Substitutions in a minibinder against a hemerythrin-like protein

The starting design is a 92-residue minibinder that rests its third and fourth helices, and the loop between them, against a helical face of a hemerythrin-like domain-containing protein from Defluviicoccus sp.

Target sequence: MNVGRLEWSDHLRTGIGQLDDGHKELIDLYNRIVWLCGHDPSRSDLCERIRSFVNYGRHHFRQEEEYMIELHYPDYVSHKLEHDRLLQDAEDFIENLGGSLQLSEGEAILKYFRHWLLRHIATDDKKLKDFSVASAT

Starting design: GPAEVLAELEAAESIREFLRLIGENVAGEVDDEELEEHIDVAEALAGLDFSEDFFRRFNENFILSYLPDLDPEDVRRYGEAHARLVARLRAR

Predicted complex (target, then binder):
């Protein structure tokens, strides 16, 4: 087992409180699954925790999308498309595995989530942050 | 250019070969350890019963992590090449 933790750092900060809180919670939920992988999880426990992570991600994406609508964000459609693609991938993964995961499968999906989350915050969410700052002036 | 990269990708005979070509020709300055981790993940997932569309998007997400401004049509073509490779390997 060799899945790395995520650490919150200031360069991930958007300055938009509810988005920053959501990113911190996603990171915390991800790290709890990493801990579980290191502590001999049952297959059903692992699957349930990954499902909970995905459900919170859906909630967080909805909050971002509502904020983008509030701002009249011009890149709303492309940003939402990235959310929808990840959620579809995660749902396909969970459905195809029948409600339980082997440890190696859980580790694979966690690496996928890690890469996606870091990229999304550093690119799509940074663009949203930059637009929100420019619009306030 | 992009046509030559696509031809090399279509000729790849393993997930590792394919993703090294992506790292070398498309993603640019990908850290070697991070590329190896992505390759290990892709090989693990290729053994599972996921759709070709899942693998297409999986590869697109990897590429976009490093080159978010890449031409969307090129990203789509590289993702489709990845899905075709997975299908070929499964047929063995």
């Amino acid at each position: 087992m060799n899945v790395g933790r995520l650490e919150w750092s200031d360069h991930l900060r958007t300055g938009i409180g509810q988005l920053d809180d959501g990113h911190k919670e996603l990171i915390d939920l991800y790290n709890r699954i990493v801990w579980l992988c290191g502590h001999d999880p049952s297959r059903s426990d692992l699957c349930e925790r990954i499902r909970s992570f995905v459900n919170y991600g859906r909630h967080h994406f909805r909050q971002e999308e509502e904020y983008m609508i509030e701002l009249h964000y011009p890149d709303y459609v492309s940003h939402k498309l990235e959310h929808d693609r990840l959620l579809q991938d995660a749902e396909d993964f969970i459905e195809n595995l029948g409600g339980s995961l082997q440890l190696s499968e859980g580790e694979a999906i966690l690496k996928y989530f890690r890469h996606w989350l870091l990229r999304h915050i550093a690119t799509d969410d940074k663009k949203l942050k930059d637009f929100s700052v420019a619009s306030a002036t | 250019g992009p046509a030559e990269v696509l031809a090399e990708l279509e000729a790849a005979e393993s997930i590792r070969e394919f993703l090294r070509l992506i790292g070398e020709n498309v993603a640019g300055e990908v850290d070697d350890e991070e590329l190896e981790e992505h390759i290990d993940v892709a090989e693990a997932l290729a053994g599972l019963d996921f759709s070709e569309d899942f693998f297409r998007r999986f590869n697109e997400n990897f590429i976009l992590s490093y080159l978010p401004d890449l031409d969307p049509e090129d990203v789509r073509r590289y993702g489709e090449a990845h899905a075709r490779l997975v299908a070929r390997l499964r047929a063995r």

All structures and outcomes here are computed predictions, plausible but untested by experiment.

On binder helix 3, Val41 lies against target Lys111, while Ala44 and Leu45 meet target Ala108. In the loop, Leu48 touches target Glu105, and Phe50 sits against target Phe93 and Asn96. On helix 4, Phe54 meets target Asp89, Arg57 forms salt bridges with target Asp89 and Asp92, and Phe58 and Asn61 engage target Tyr112. Each round alters the current lead, meaning the best binder so far.

1. Does D49A reduce how well the binder holds onto the target? Prediction: No, the hold is about the same. Binder loop residue 49 only grazes target Asn96, as aspartate or as alanine, so its carboxylate seems to contribute little. The starting design remains the current lead.

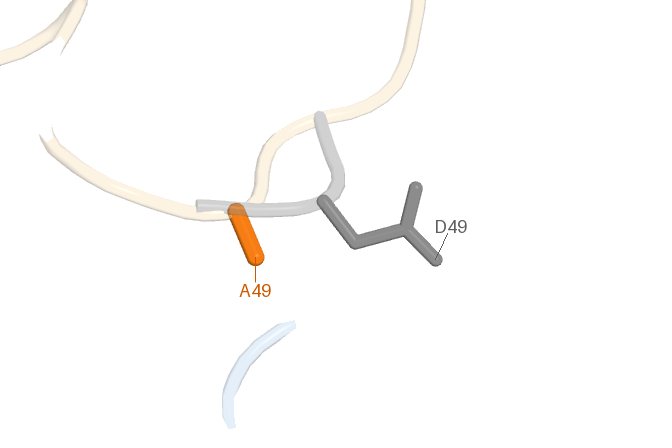
D49A, with the old side chain gray and the new one orange; target residues, blue in close-ups, are too distant to appear here. These views use one predicted model apiece and draw its polar contacts as dashes; the text counts only contacts that most of the models share.

2. Briefly: E34V and binding? Prediction: Little effect. On binder helix 3, Glu34 brushes target His115, and valine merely skims His115 and Arg119. Neither side chain is closely engaged, which may explain the tolerance. The substitution is not kept.

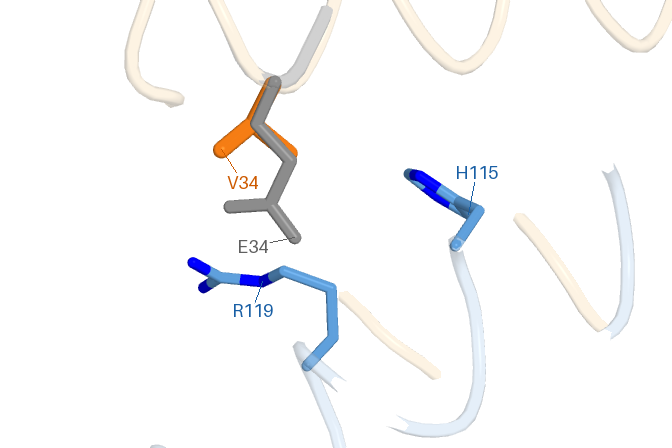
E34V near target His115 and Arg119, with the old binder laid onto the new pose.

3. By your best estimate, does R57Q strengthen, weaken or preserve binding? Prediction: Weakens it, by this estimate. Binder Arg57 lies along target Arg85 and pairs with target Asp89 and Asp92. Neutral glutamine cannot form those salt bridges, a likely reason for the decline, although the variant has no reliable pose to inspect. Arginine stays.

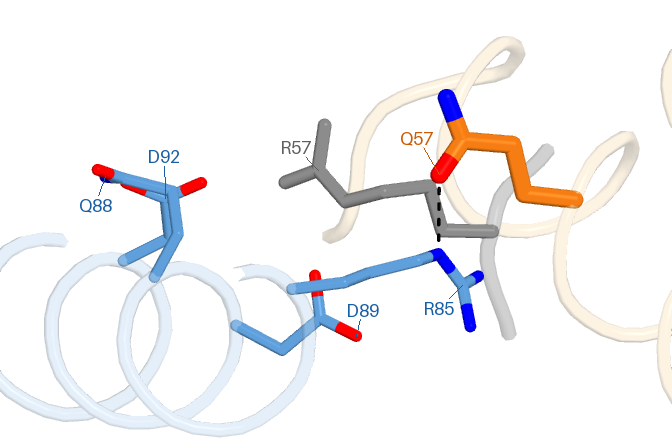
R57Q with target Arg85, Gln88, Asp89 and Asp92.

4. What do V41Y and Y66Q together do to affinity? Prediction: They leave it essentially unchanged. Binder Tyr41 keeps valine's contact with target Lys111 and also reaches Ala108, while position 66 on helix 4 has no lasting target contact in either form. The pose shifts, and binder Glu34 and Glu37 pair with target Lys111, yet without net benefit. Neither substitution is kept.

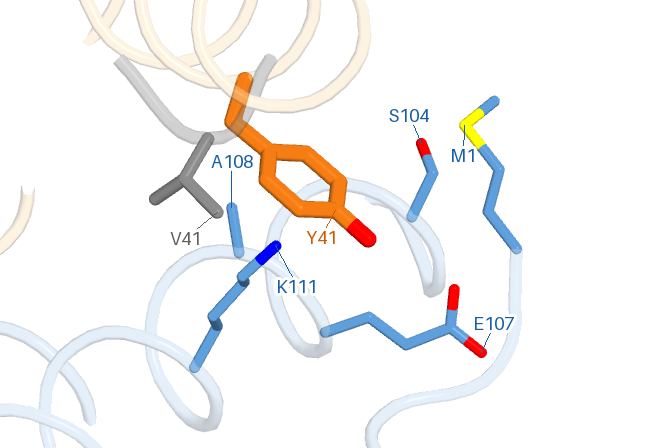
V41Y with target residues including Glu107, Ala108 and Lys111.

5. Does R57I loosen the binder's hold? Prediction: Yes, the hold is reduced. Isoleucine is short and nonpolar, with no charge to offer target Asp89 and Asp92, and the binder can no longer be placed with confidence. Hydrophobic bulk apparently cannot replace the salt bridges, and the current lead stands.

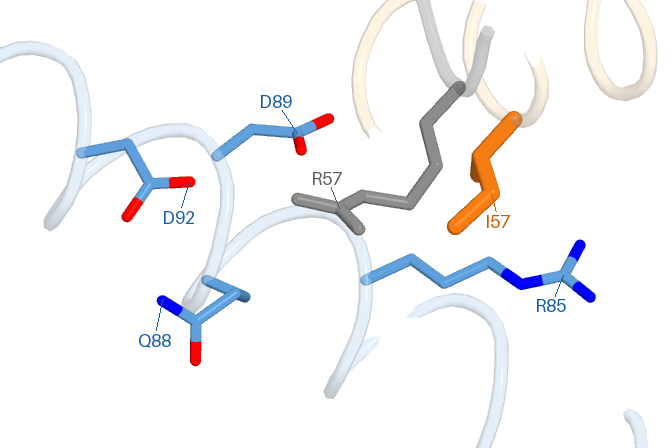
R57I with target Arg85, Gln88, Asp89 and Asp92.

6. In brief, how does D49N affect binding? Prediction: No real effect. Asparagine, like aspartate, only skims target Asn96. The pose shifts and brings new contacts, including binder Leu48 with target Leu101 and binder Asn61 with target Arg119. The charge at position 49 again looks dispensable, and the substitution is not adopted.

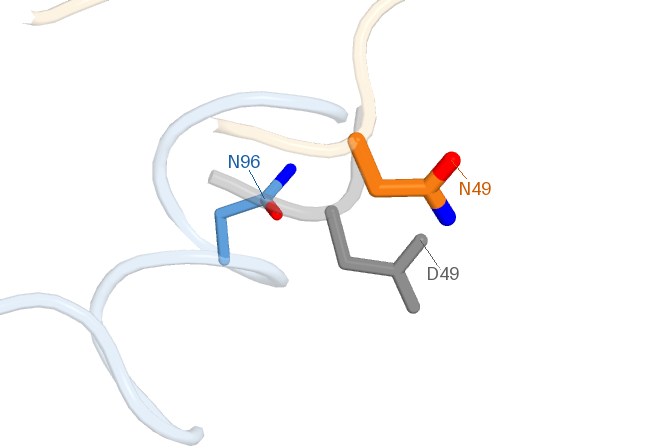
D49N with target Asn96.

7. Would you expect A27L with R57D to strengthen, weaken or preserve binding? Prediction: The pair weakens it. Binder Ala27 is a loop residue with no stable target contact, whereas R57D puts a negative charge where arginine paired with target Asp89 and Asp92. Repulsion is plausible, but no dependable pose emerges and the two effects are not separated. Both are dropped.

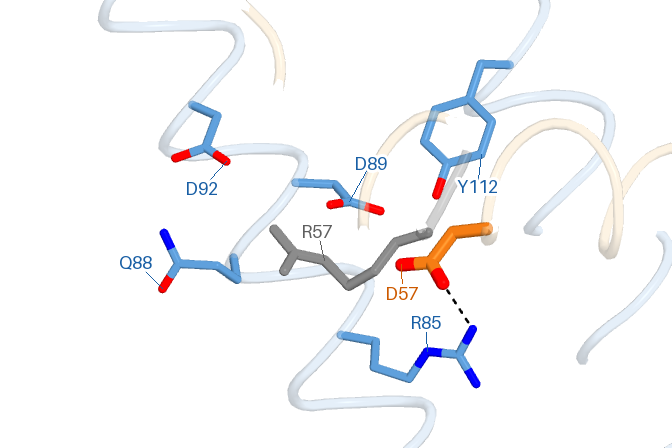
R57D with target Arg85, Gln88, Asp89, Asp92 and Tyr112.

8. What does L45E do to affinity for the target? Prediction: Lowers it. Leu45 on binder helix 3 makes a nonpolar contact with target Ala108. The glutamate variant's placement is uncertain, but burying a carboxylate against a methyl group would probably cost hydration with no compensating partner. Leucine stays.

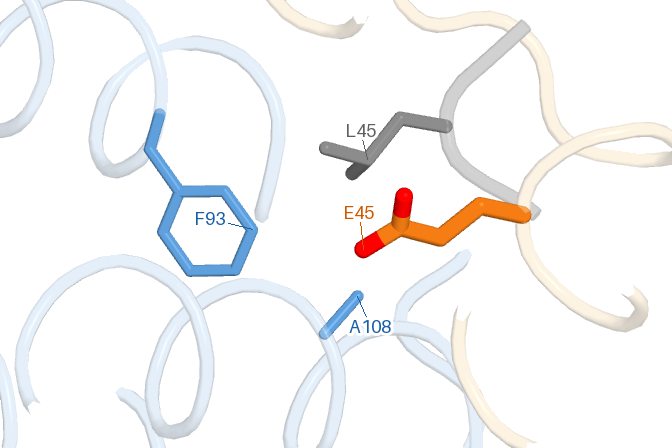
L45E with target Phe93 and Ala108.

9. Does E37A reduce the binder's hold on the target? Prediction: No, the hold becomes firmer. Glu37 on binder helix 3 has no steady partner in the current lead, and alanine just grazes target His115. Elsewhere, binder Leu48, Phe50 and Phe54 gain packing against target Ala108, Leu97 and Phe93, respectively. A small, helix-favoring residue may let the surfaces settle together. This variant becomes the current lead.

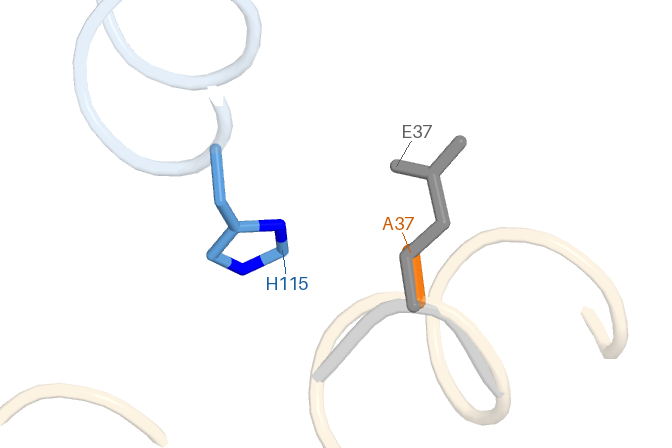
E37A near target His115, with the old binder laid onto the new pose.

10. Briefly: E34P plus R57L, and binding? Prediction: They impair it severely. In the current lead, binder Glu34 forms a salt bridge with target Arg119, and binder Arg57 pairs with target Asp89 and Asp92. Both charges are removed, and proline may also distort helix 3. With no trustworthy pose, the blame cannot be divided. Neither is kept.

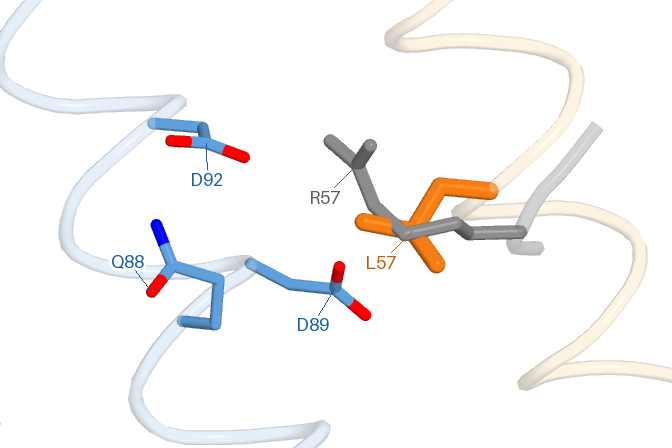
R57L with target Gln88, Asp89 and Asp92.

11. By your estimate, does F50L strengthen, weaken or preserve binding? Prediction: Strengthens it greatly. In the current lead, binder Phe50 contacts target Phe93, Leu97 and Ile109; leucine retains only Phe93. Binder Ala44 takes over from Leu45 against target Ala108, and binder His38 loses a hydrogen bond to target His115. The smaller side chain may fit more comfortably, but the contacts do not explain so large a gain. F50L is carried forward.

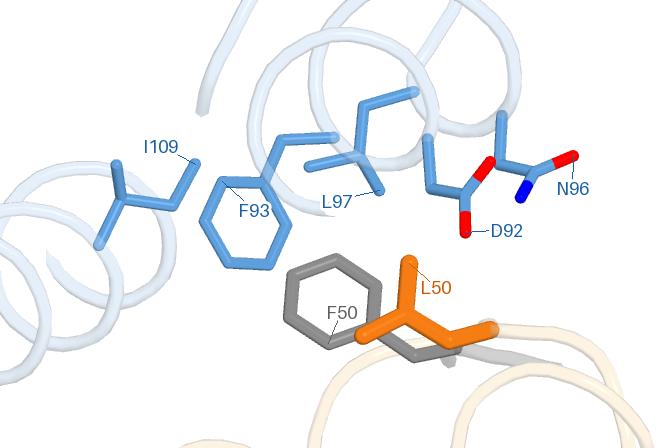
F50L with target Asp92, Phe93, Asn96, Leu97 and Ile109.

12. What do N59Q and L67N do to affinity? Prediction: They raise it. Neither binder position, 59 on helix 4 or 67 in a loop, makes steady target contact before or after. Elsewhere, binder Ala37 settles against target His115, and binder Asp40 gains packing and a salt bridge with target Lys111. The benefit appears indirect and cannot be assigned to either substitution alone. Both join the current lead.

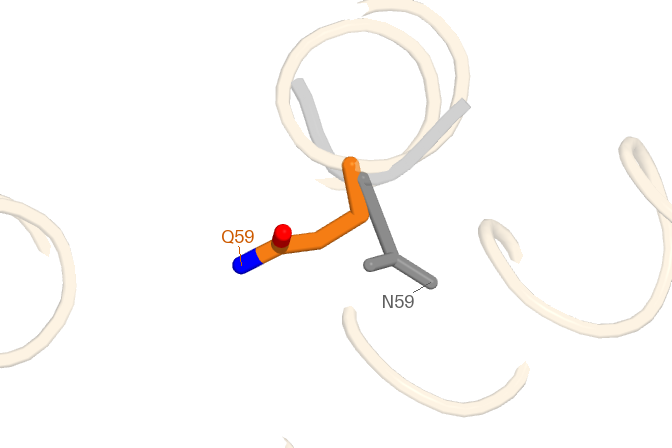
N59Q, with no target residue near enough to draw.

13. Do A37L and L48K loosen the hold on the target? Prediction: Yes, the hold is greatly reduced. Binder residue 37 trades target His115 for Val3 and Lys111. Binder Lys48 forms a salt bridge with target Glu105 but gives up leucine's packing against Ala108 and Ile109. The pose shifts, and binder Glu34 leaves target His115 and Arg119 for Lys111. Added bulk at 37, lost nonpolar contact at 48, or both could be responsible. The pair is discarded.

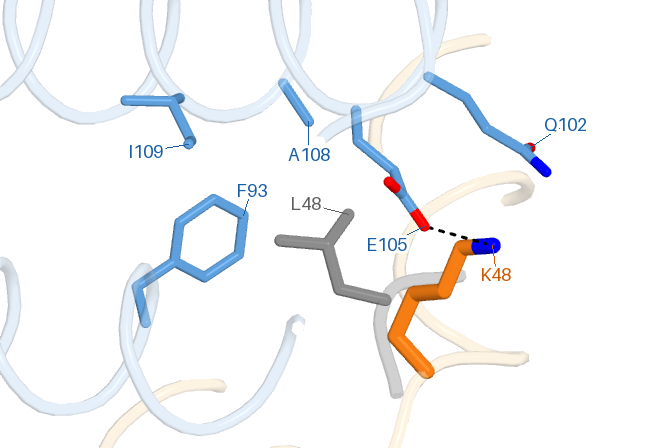
L48K with target residues including Glu105, Ala108 and Ile109.

14. In short, how do F54S and F58W affect binding? Prediction: They impair it. Binder Phe54 lies across target Asp89, Asp92 and Phe93, whereas serine hydrogen-bonds to target Asn96. Binder Trp58 keeps target Tyr112 and adds Asp89 and Phe93. Meanwhile, binder Arg57 loses its salt bridge to target Asp89, and binder Asn61 its hydrogen bond to target Arg85. Helix 4 may sit less well, through either substitution. Neither is retained.

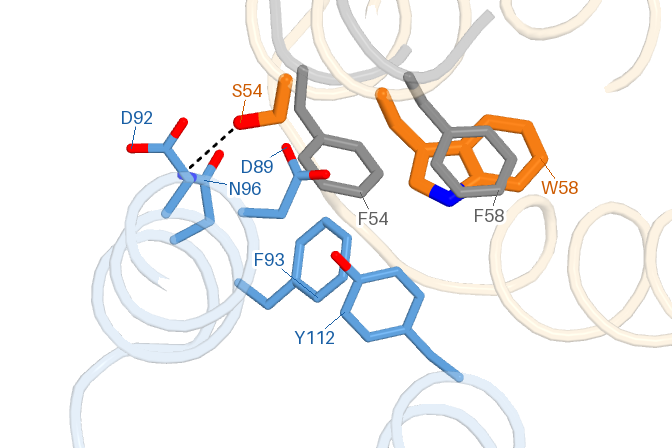
F54S and F58W with target Asp89, Asp92, Phe93, Asn96 and Tyr112.

15. Would you estimate that L89R strengthens, weakens or preserves binding? Prediction: Weakens it sharply. Binder position 89, on helix 5, has no steady target contact as leucine or arginine. Even so, binder Ala37, Leu50 and Phe54 lose packing against target His115, Asn96 and Asp92, respectively. The charge may disturb the binder's own fold, though the contacts cannot establish this. Leucine stays.

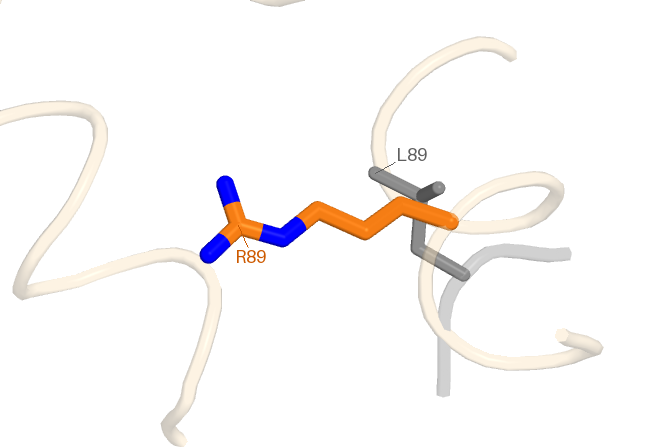
L89R, with no target residue near enough to draw.

16. What does N61E do to affinity? Prediction: Lowers it. In the current lead, Asn61 on binder helix 4 hydrogen-bonds to target Arg85. Glutamate still rests against that arginine but loses the bond and brings a negative charge close to target Asp89. Repulsion probably outweighs any attraction to the arginine, and the substitution is dropped.

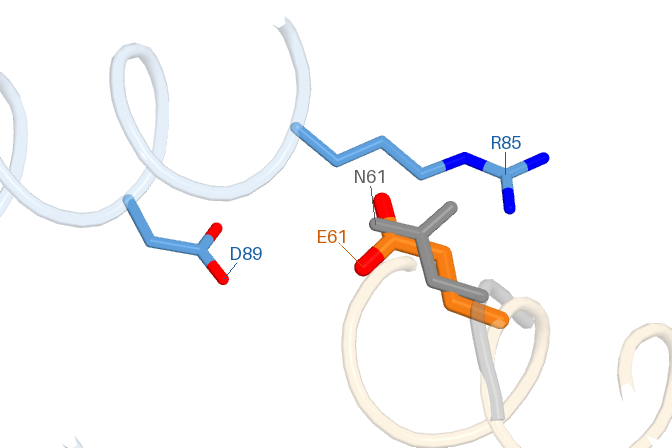
N61E with target Arg85 and Asp89.

17. Does F54I reduce how well the binder holds on? Prediction: Yes, the hold is reduced. Isoleucine keeps target Asp92 and Phe93 but no longer reaches Asp89. Binder Glu34 also loses its hydrogen bond to target His115, and binder Ala37 its packing there. New contacts, such as binder Ser65 with target Arg119, apparently fail to compensate. The current lead stands.

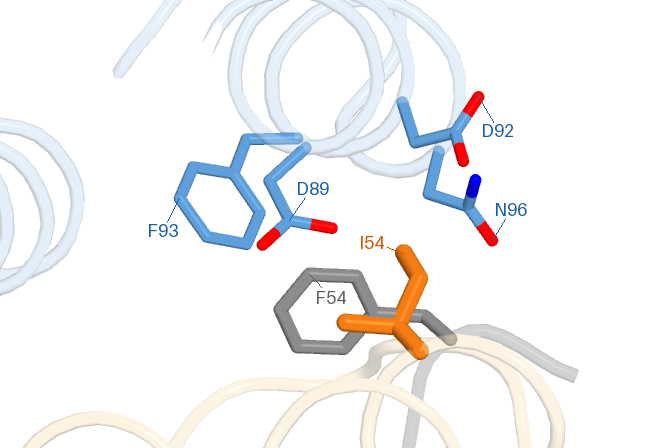
F54I with target Asp89, Asp92, Phe93 and Asn96.

18. Briefly: F54V and binding? Prediction: Hardly any effect. Valine keeps target Asp92 and Phe93 and exchanges Asp89 for Asn96. Binder Ser51 gains hydrogen bonds to target Asn96, while binder Arg57 and Asn61 lose the same bonds as in round 14, so those losses alone cannot explain that round. The contacts leave it unclear why valine is tolerated and isoleucine is not. Phe54 stays.

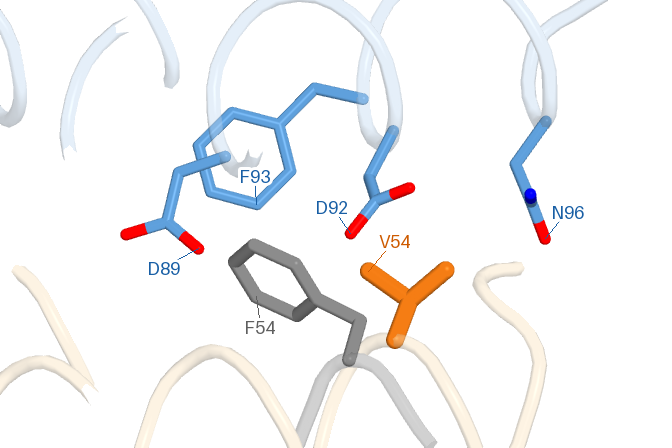
F54V with target Asp89, Asp92, Phe93 and Asn96.

The best design overall comes from round 12. It carries E37A, F50L, N59Q and L67N, has a confidently modelled interface, and is predicted to bind far better than the start.

Final design: GPAEVLAELEAAESIREFLRLIGENVAGEVDDEELEAHIDVAEALAGLDLSEDFFRRFQENFILSYNPDLDPEDVRRYGEAHARLVARLRAR

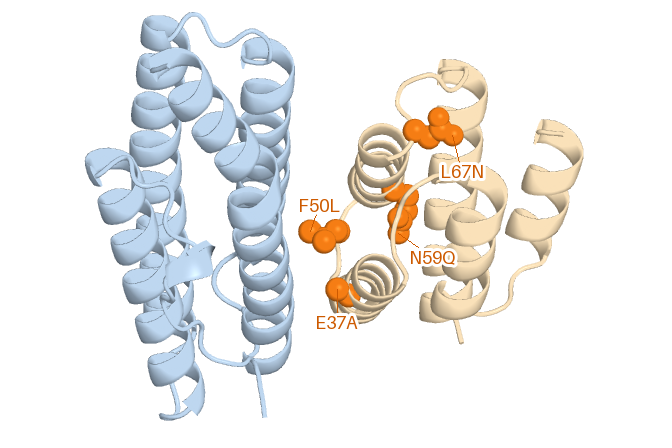
The whole final complex, with the target pale blue, the binder pale orange and the side chains that differ from the start as orange spheres.

The predictions favor a binder with a nonpolar center and complementary charges around it. Binder Val41, Ala44, Leu45, Leu48, Leu50, Phe54 and Phe58 cover the patch around target Phe93, Ala108, Ile109 and Tyr112. Leucine is much preferred to phenylalanine at 50, and position 54 accepts phenylalanine or valine. Around this center, the favored design pairs Arg57 with target Asp89 and Asp92, Glu34 with target Arg119, Asp40 with target Lys111, and neutral Asn61 with target Arg85. Small Ala37 suits the space beside target His115, binder Gln59 and Asn67 are favored as a pair, and position 49 is tolerant.

The predictions argue against replacing binder Arg57, placing glutamate at 45 or 61, or using isoleucine at 54. They also disfavor A37L with L48K, F54S with F58W, and arginine at binder position 89, even though that position makes no steady contact with the target.